Side-chain replacements in a minibinder against a NUDIX domain-containing protein

The target was a NUDIX domain-containing protein from Rhodospirillales.

Target sequence: MDTVRNFPITGILKPADATAVIIWTPDGRYLMQVRDDIPGIFYPGHYGLFGGAREDGETFEECAIREVREELDLDIRGHLRPFTSCMLGFEPFGYGRVERVFFDCCLPEDALTGLVLTEGQRYELIDGETLLSMKRVTPYDAFALWQHINVRNSPAR

Starting binder sequence: EEDFPYRYELDFGSAPAAELLRRWMLGPPDDDDEDRPPTADELMRELAAAGAVRFPGDDELRRRLLR

In silico complex, binder last:
């Protein structure tokens, strides 16, 4: 591998406008997907947020609601708050610039029990401070999580 | 419509930043613990040190990231 331009992007991430949802509890835990641990997919076994690529004609909010319903059988309508947006520059790898938009969604723990996971190995509730020290978090979700964990109490008063 | 209180940019165009992304995209070697990917916190510090993360117009978040 002697040039960054030929960096192989195989597996699940295809650069496209997308959304992700930071689902968390009032006591500071985060609902994370543990990706399938199989060869040949993008970020196997890594922790990531629920979400996905925006479809034609869809707002980012509509995308977030659809993806979370599909992935968890969870209705987050009315619970979303815009949090951060990220411009991702993939030009060195032969792709354009794309936007990844993050909402947060604070729910009580009892709303997060018994979810039906349709993608990945499992989901886990992980304390925010623990999450910052963990390895194998997808890079495009890691910074949004870092932001949220660092600002969630400000100005929480 | 831009109702988001925060925004940032990730630019993988510099050699250090592209190397970090390549490392994450490919994952660690199967049998080498010394090449394990950084933690989320280490990742953010490394991206900031490589100049790969920018916060247009948000000095408070920038200060927290840089210490």
């Amino acid at each position: 591998m002697d040039t960054v331009r030929n960096f192989p992007i195989t597996g699940i991430l295809k650069p496209a406008d997308a959304t992700a949802v930071i689902i968390w509890t009032p006591d500071g835990r985060y609902l994370m997907q543990v990706r399938d641990d199989i060869p040949g997919i993008f970020y196997p076994g890594h922790y990531g947020l629920f979400g996905g690529a925006r479809e034609d004609g869809e707002t980012f909010e509509e995308c977030a609601i659809r993806e979370v319903r599909e992935e968890l059988d969870l209705d987050i309508r009315g619970h979303l708050r815009p949090f951060t947006s990220c411009m991702l520059g993939f030009e060195p790898f032969g792709y354009g610039r794309v936007e990844r938009v993050f909402f947060d969604c604070c729910l009580p723990e009892d709303a997060l029990t018994g979810l039906v996971l349709t993608e990945g190995q499992r989901y886990e509730l992980i304390d925010g401070e623990t999450l910052l020290s963990m390895k194998r978090v997808t890079p495009y979700d890691a910074f949004a999580l870092w932001q949220h964990i660092n600002v969630r109490n400000s100005p929480a008063r | 419509e831009e109702d988001f209180p925060y925004r940032y940019e990730l630019d993988f165009g510099s050699a250090p930043a592209a190397e970090l992304l390549r490392r994450w995209m490919l994952g660690p070697p199967d049998d080498d613990d010394e090449d394990r990917p950084p933690t989320a916190d280490e990742l953010m510090r490394e991206l900031a040190a490589a100049g790969a993360v920018r916060f247009p117009g948000d000095d408070e978040l920038r200060r927290r990231l840089l210490r």

All structures and binding outcomes described here were predicted by computer, and none was measured.

1. Replacing binder Arg64 with Gln was predicted to leave binding about unchanged from the starting design, which remained the template (the best design so far). In helix 4, arginine had rested against target Trp146 and hydrogen-bonded to the backbone of target Asn150. Glutamine only grazed target Trp146 and Val151, so the lost hydrogen bond had probably contributed little.

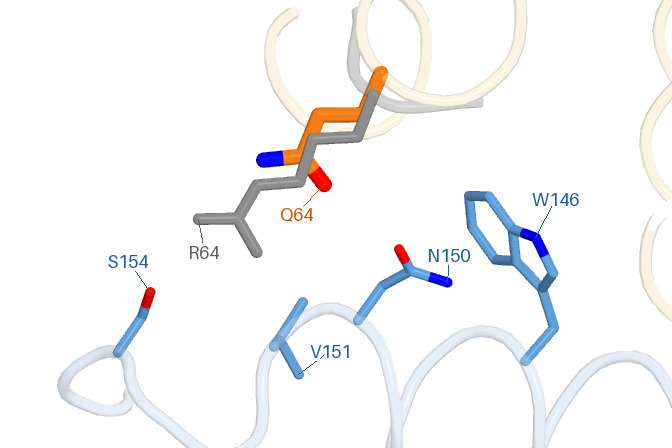
Binder Arg64 to Gln beside target Trp146, Asn150, Val151 and Ser154, with the old side chain gray, the new one orange and target residues blue. Here and below, any dashes link polar atoms that lie close in one sampled model; only those that persist from model to model count as bonds in the text.

2. The binder's Leu65 to Val variant was predicted to bind about as tightly as the template and was not kept. Both side chains lay against target Trp146 from helix 4, suggesting that a shorter hydrophobic group could serve this contact equally well.

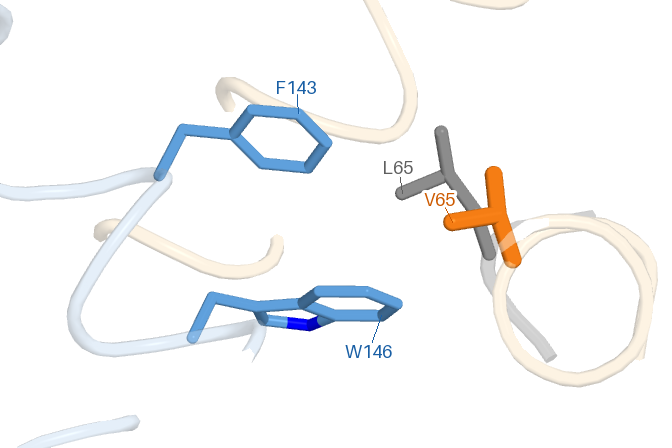
Binder Leu65 to Val, with target Phe143 and Trp146.

3. The binder containing Phe12 to Tyr was predicted to bind more loosely and was set aside. This loop phenylalanine had only brushed target Leu88, Gly89 and Pro92. Tyrosine adds a hydroxyl, which can be costly to bury, but the design could not be placed reliably on the target, and the contacts did not explain the loss.

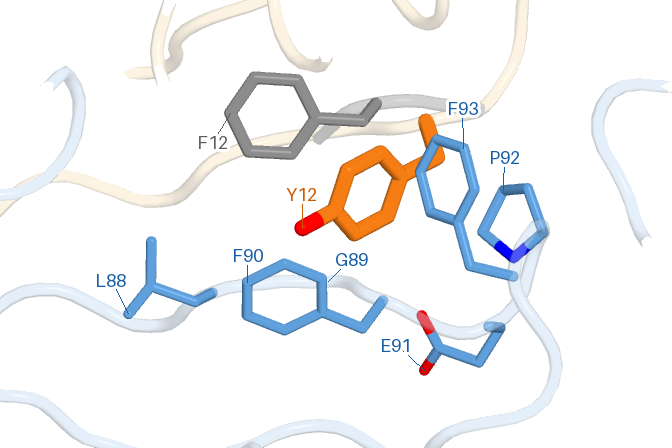
Binder Phe12 to Tyr, laid onto the earlier design's pose beside target residues Leu88 through Phe93.

4. With binder Thr39 to Trp, the complex was predicted to be tighter, and this design became the template. The loop threonine had touched target Ser133, Met134 and Lys135. Tryptophan reached further, to target Leu132, Val137, Ala142, Leu145 and Trp146, hydrogen-bonded to the backbone of target Leu131, and paired its own backbone with target Met134. Covering this hydrophobic patch with a large ring plausibly outweighed a lost contact between binder Leu43 and target Pro139.

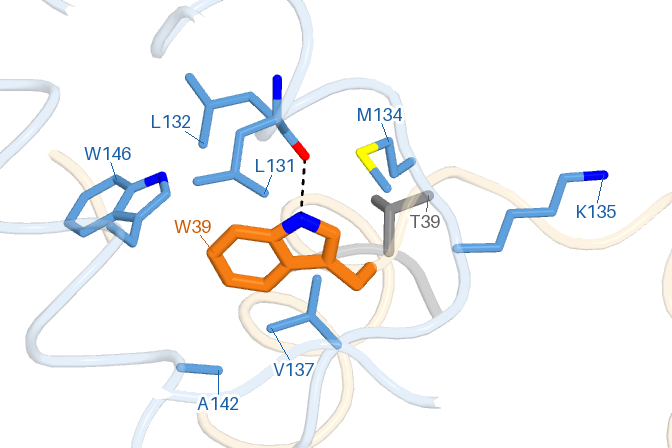
Binder Thr39 to Trp, with target Leu131, Leu132, Met134, Val137, Ala142 and Trp146.

5. Binder Leu10 to Asn was a predicted loss for binding, so leucine stayed. In strand 1, it had leaned on target Cys86 while its backbone hydrogen-bonded to target Met87 and Gly89, as neighboring strands do in a sheet. The variant had no dependable modelled arrangement. Asparagine, being polar and a poor strand former, may have unsettled that pairing.

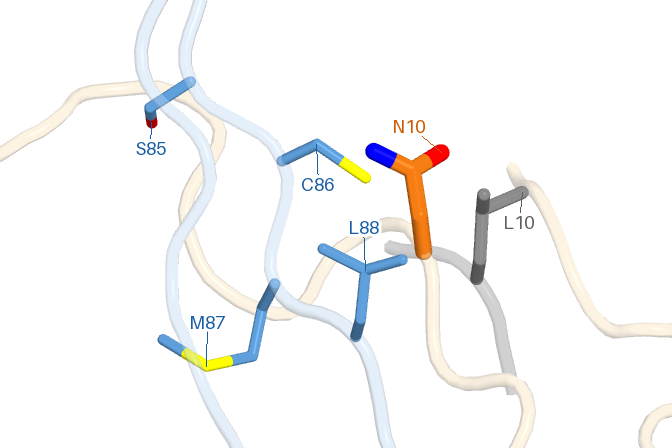
Binder Leu10 to Asn, laid onto the earlier design's pose beside target Ser85, Cys86, Met87 and Leu88.

6. Binder Tyr8 to Leu and Trp39 to Thr were evaluated together, and the predicted effect was favorable, so both entered the template. In strand 1, leucine kept tyrosine's backbone hydrogen bonds to target Ser85 and Met87 and its contacts with target Cys86 and Phe143. The restored threonine gave up the hydrophobic patch, while binder Ala40 and Asp41 gained backbone hydrogen bonds to target Leu132. This design differed from the start only by Leu8, which therefore helped in its own right, perhaps by fitting beside target Phe143 better than a bulky ring. Leu8 was never tested alongside Trp39.

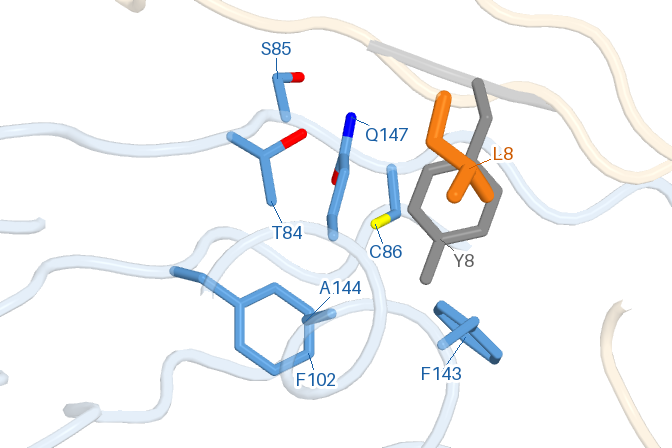
Binder Tyr8 to Leu, with target Thr84, Ser85, Cys86, Phe143 and Gln147.

7. Against the template, binder Leu21 to Phe and Ala40 to Val were predicted to make a better binder, and both were carried forward. In helix 1, phenylalanine retained leucine's contacts with target Phe90 and Phe93 and added target Pro139. In helix 3, valine kept alanine's contacts with target Leu132 and Ala142, reached target Val137 and Trp146, and gained a backbone hydrogen bond to target Met134. Both replacements put more nonpolar surface against hydrophobic residues, and this design could not separate their contributions.

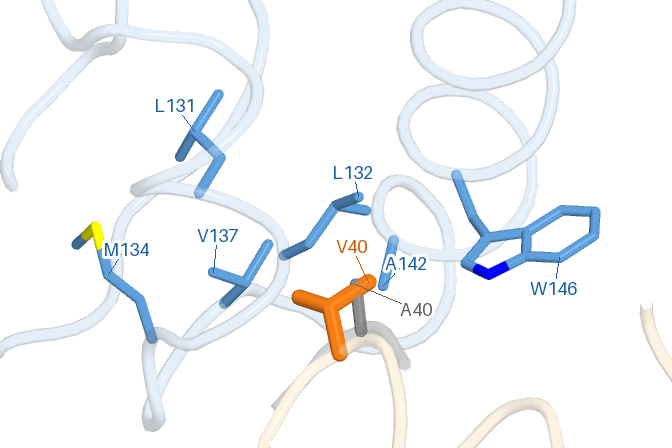
Binder Ala40 to Val, with target Leu132, Met134, Val137, Ala142 and Trp146.

8. The binder's Leu8 to Asn variant was predicted to bind less tightly than the template and was dropped. Asparagine hydrogen-bonded to target Thr84 and Gln147 and still touched target Phe143, but it lost the contact with target Cys86 and the backbone pairing with target Ser85 and Met87. New polar bonds apparently could not repay the loss of a well-seated strand.

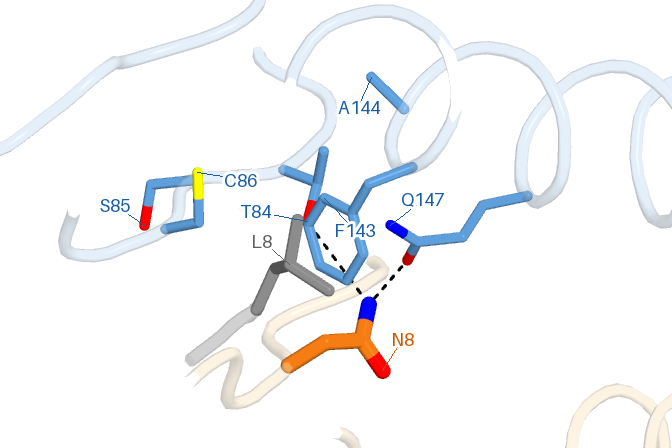
Binder Leu8 to Asn, with target Thr84, Ser85, Cys86, Phe143 and Gln147.

9. The binder containing Leu8 to Glu and Arg22 to Ser was predicted to bind far more loosely, and neither replacement was kept. Leucine had sat against target Cys86 and Phe143, and the helix 1 arginine against target Phe7. No trustworthy placement emerged for the variant. Burying a negative charge at binder position 8 was a plausible cause, but the serine could also have contributed.

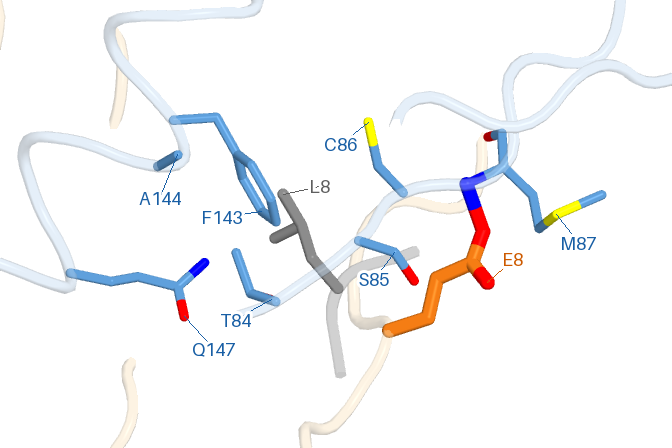
Binder Leu8 to Glu, with target Ser85, Cys86, Met87, Phe143 and Gln147.

10. With binder Pro37 to Arg, the modelled complex bound more tightly, giving a new template. The loop proline had simply rested on target Lys135. Arginine kept that contact, added a backbone hydrogen bond to the same residue and hydrogen-bonded to target His46. Nearby, binder Glu34 gained a salt bridge with target Arg136. Arginine's reach and hydrogen-bond donors, which proline lacks, probably suited this polar surface.

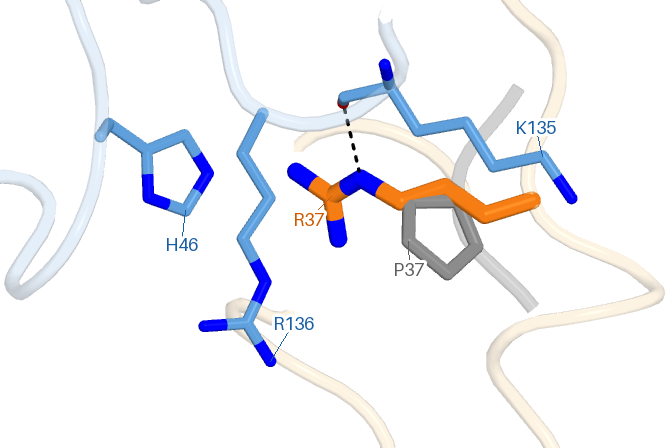
Binder Pro37 to Arg, with target His46, Lys135 and Arg136.

11. Binder Glu34 to Leu was neutral for predicted binding, and the template stood. In helix 2, leucine traded the salt bridge with target Arg136 for simple packing and lost a backbone hydrogen bond to target Lys135. Binder Arg37 also let go of target Lys135, while binder Met25 gained contacts with target Tyr140. Either these shifts balanced out or the salt bridge was worth little.

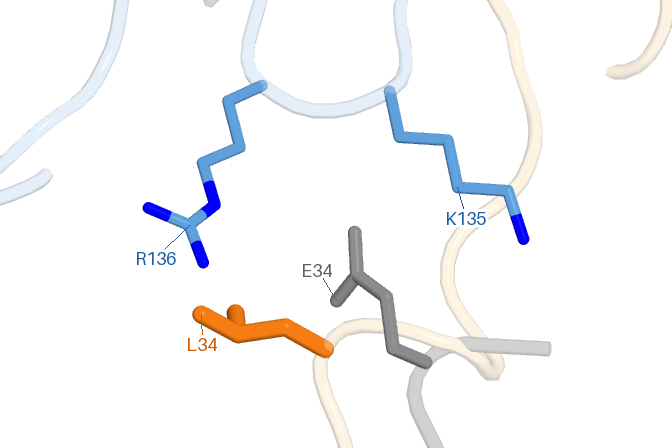
Binder Glu34 to Leu, with target Lys135 and Arg136.

12. When binder Asp3 to Met was evaluated, the prediction was neutral, so aspartate remained. Both residues only skimmed target Pro82 from the binder's opening loop. Extra hydrophobicity presumably offered little with so little surface in reach.

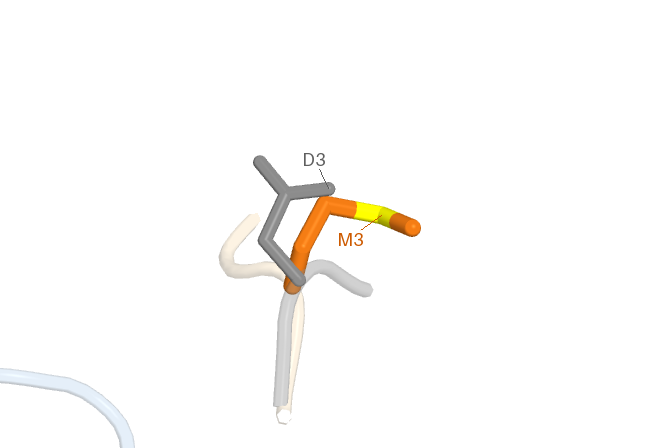
Binder Asp3 to Met, with no target residue close enough to be drawn.

13. Against the template, binder Asp58 to Asn was predicted to leave binding much the same and was not adopted. The loop aspartate had formed a salt bridge with target Arg157, whereas asparagine made no lasting contact. That arginine ended the target chain, where mobility and exposure to water could make a charge pair weak.

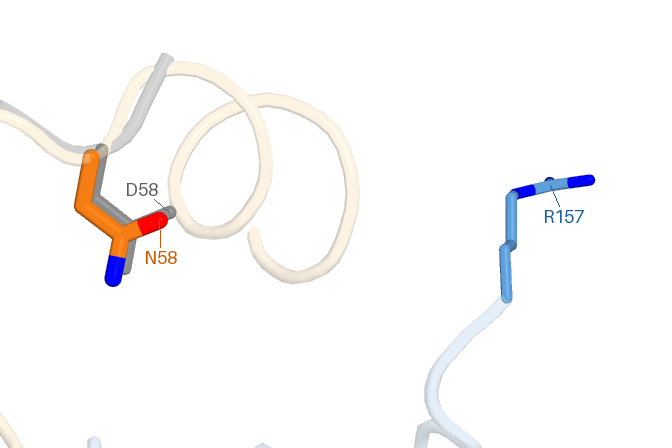
Binder Asp58 to Asn, with target Arg157.

14. The binder variant with Val40 to Ala and Asp58 to Asn was predicted to bind less tightly than the template and was discarded. Valine had nestled among target Leu132, Val137, Ala142 and Trp146. Alanine scarcely reached this patch and lost the backbone hydrogen bonds to target Leu132 and Met134. Asparagine again gave up target Arg157, but that replacement had been neutral alone, so the loss most likely came from shrinking binder position 40.

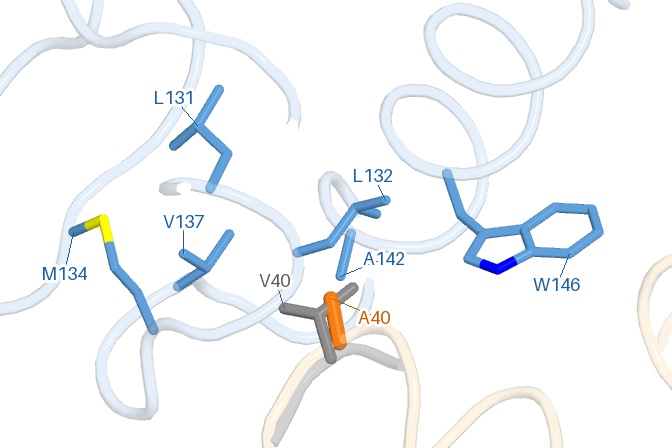
Binder Val40 to Ala, with target Leu132, Met134, Val137, Ala142 and Trp146.

15. The binder containing Phe4 to Tyr was predicted to bind with about the same tightness, so phenylalanine stayed. From the opening loop, either ring covered target Pro82 through Ser85 and Val101, although tyrosine lost target Phe103. Unlike binder position 12, this site seemed to tolerate a hydroxyl.

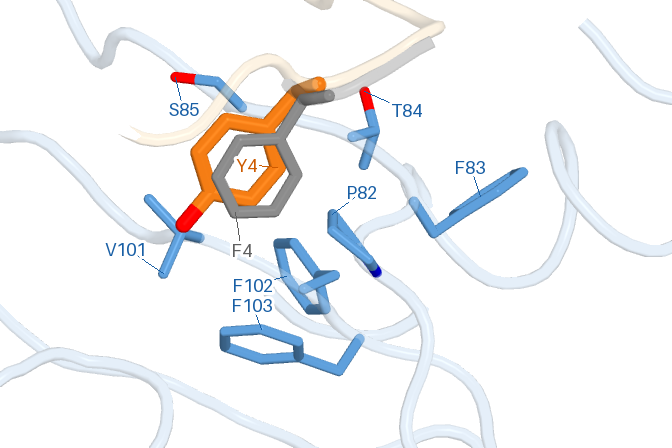
Binder Phe4 to Tyr, with target Pro82, Phe83, Thr84, Ser85, Val101 and Phe103.

16. With binder Trp24 to Phe, the complex was predicted to be tighter than the template's, and the replacement was kept. In helix 1, tryptophan had made only glancing contact with target Pro139. Phenylalanine settled against target Lys135, Val137, Pro139 and Ala142. Binder Phe12 and Leu43 also gained contact with target Phe143, and binder Glu2 with target Phe60, suggesting that the smaller ring let the binder sit closer.

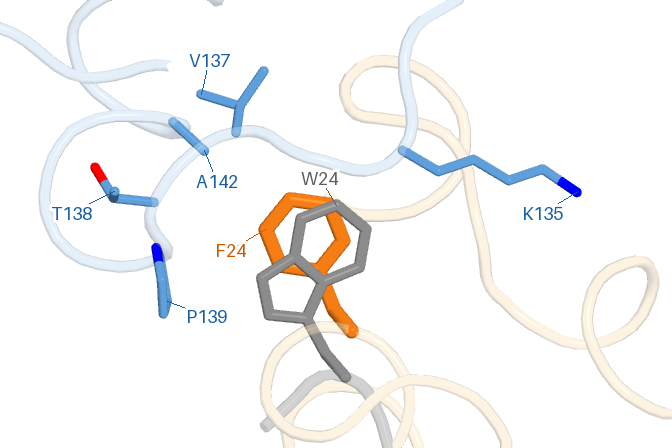
Binder Trp24 to Phe, with target Lys135, Val137, Thr138, Pro139 and Ala142.

Design 16 was the best overall. It carried Tyr8 to Leu, Leu21 to Phe, Trp24 to Phe, Pro37 to Arg and Ala40 to Val, and was predicted to bind far better than the start, with a confidently modelled interface.

Final binder sequence: EEDFPYRLELDFGSAPAAELFRRFMLGPPDDDDEDRRPTVDELMRELAAAGAVRFPGDDELRRRLLR

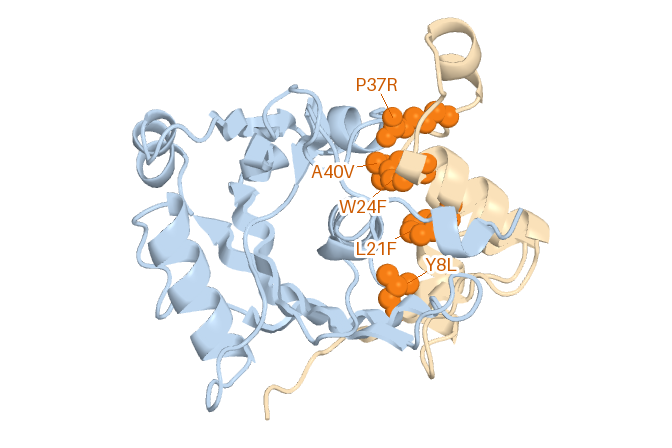
The whole final complex, with the target pale blue, the binder pale orange and side chains that differ from the start as orange spheres.

The predictions favored a binder strand, at positions 6, 8 and 10, paired through its backbone with target Phe83 through Gly89. Leucine did best at binder positions 8 and 10, and either phenylalanine or tyrosine served at 4. They also favored close hydrophobic packing: binder Phe12 and Phe21 against target Phe90, Phe93 and Phe143 (though Phe21 was never tested alone), binder Phe24 against target Pro139, and binder Val40 between target Leu132 and Trp146, a patch that binder Trp39 had also reached. Arginine at binder position 37 suited the polar surface by target His46.

The predictions argued against asparagine at binder positions 8 and 10, probably glutamate at 8, tyrosine at 12, the larger tryptophan at 24 and the smaller alanine at 40. The replacements tried at binder positions 3, 34, 58, 64 and 65 made little predicted difference, even when they removed a salt bridge.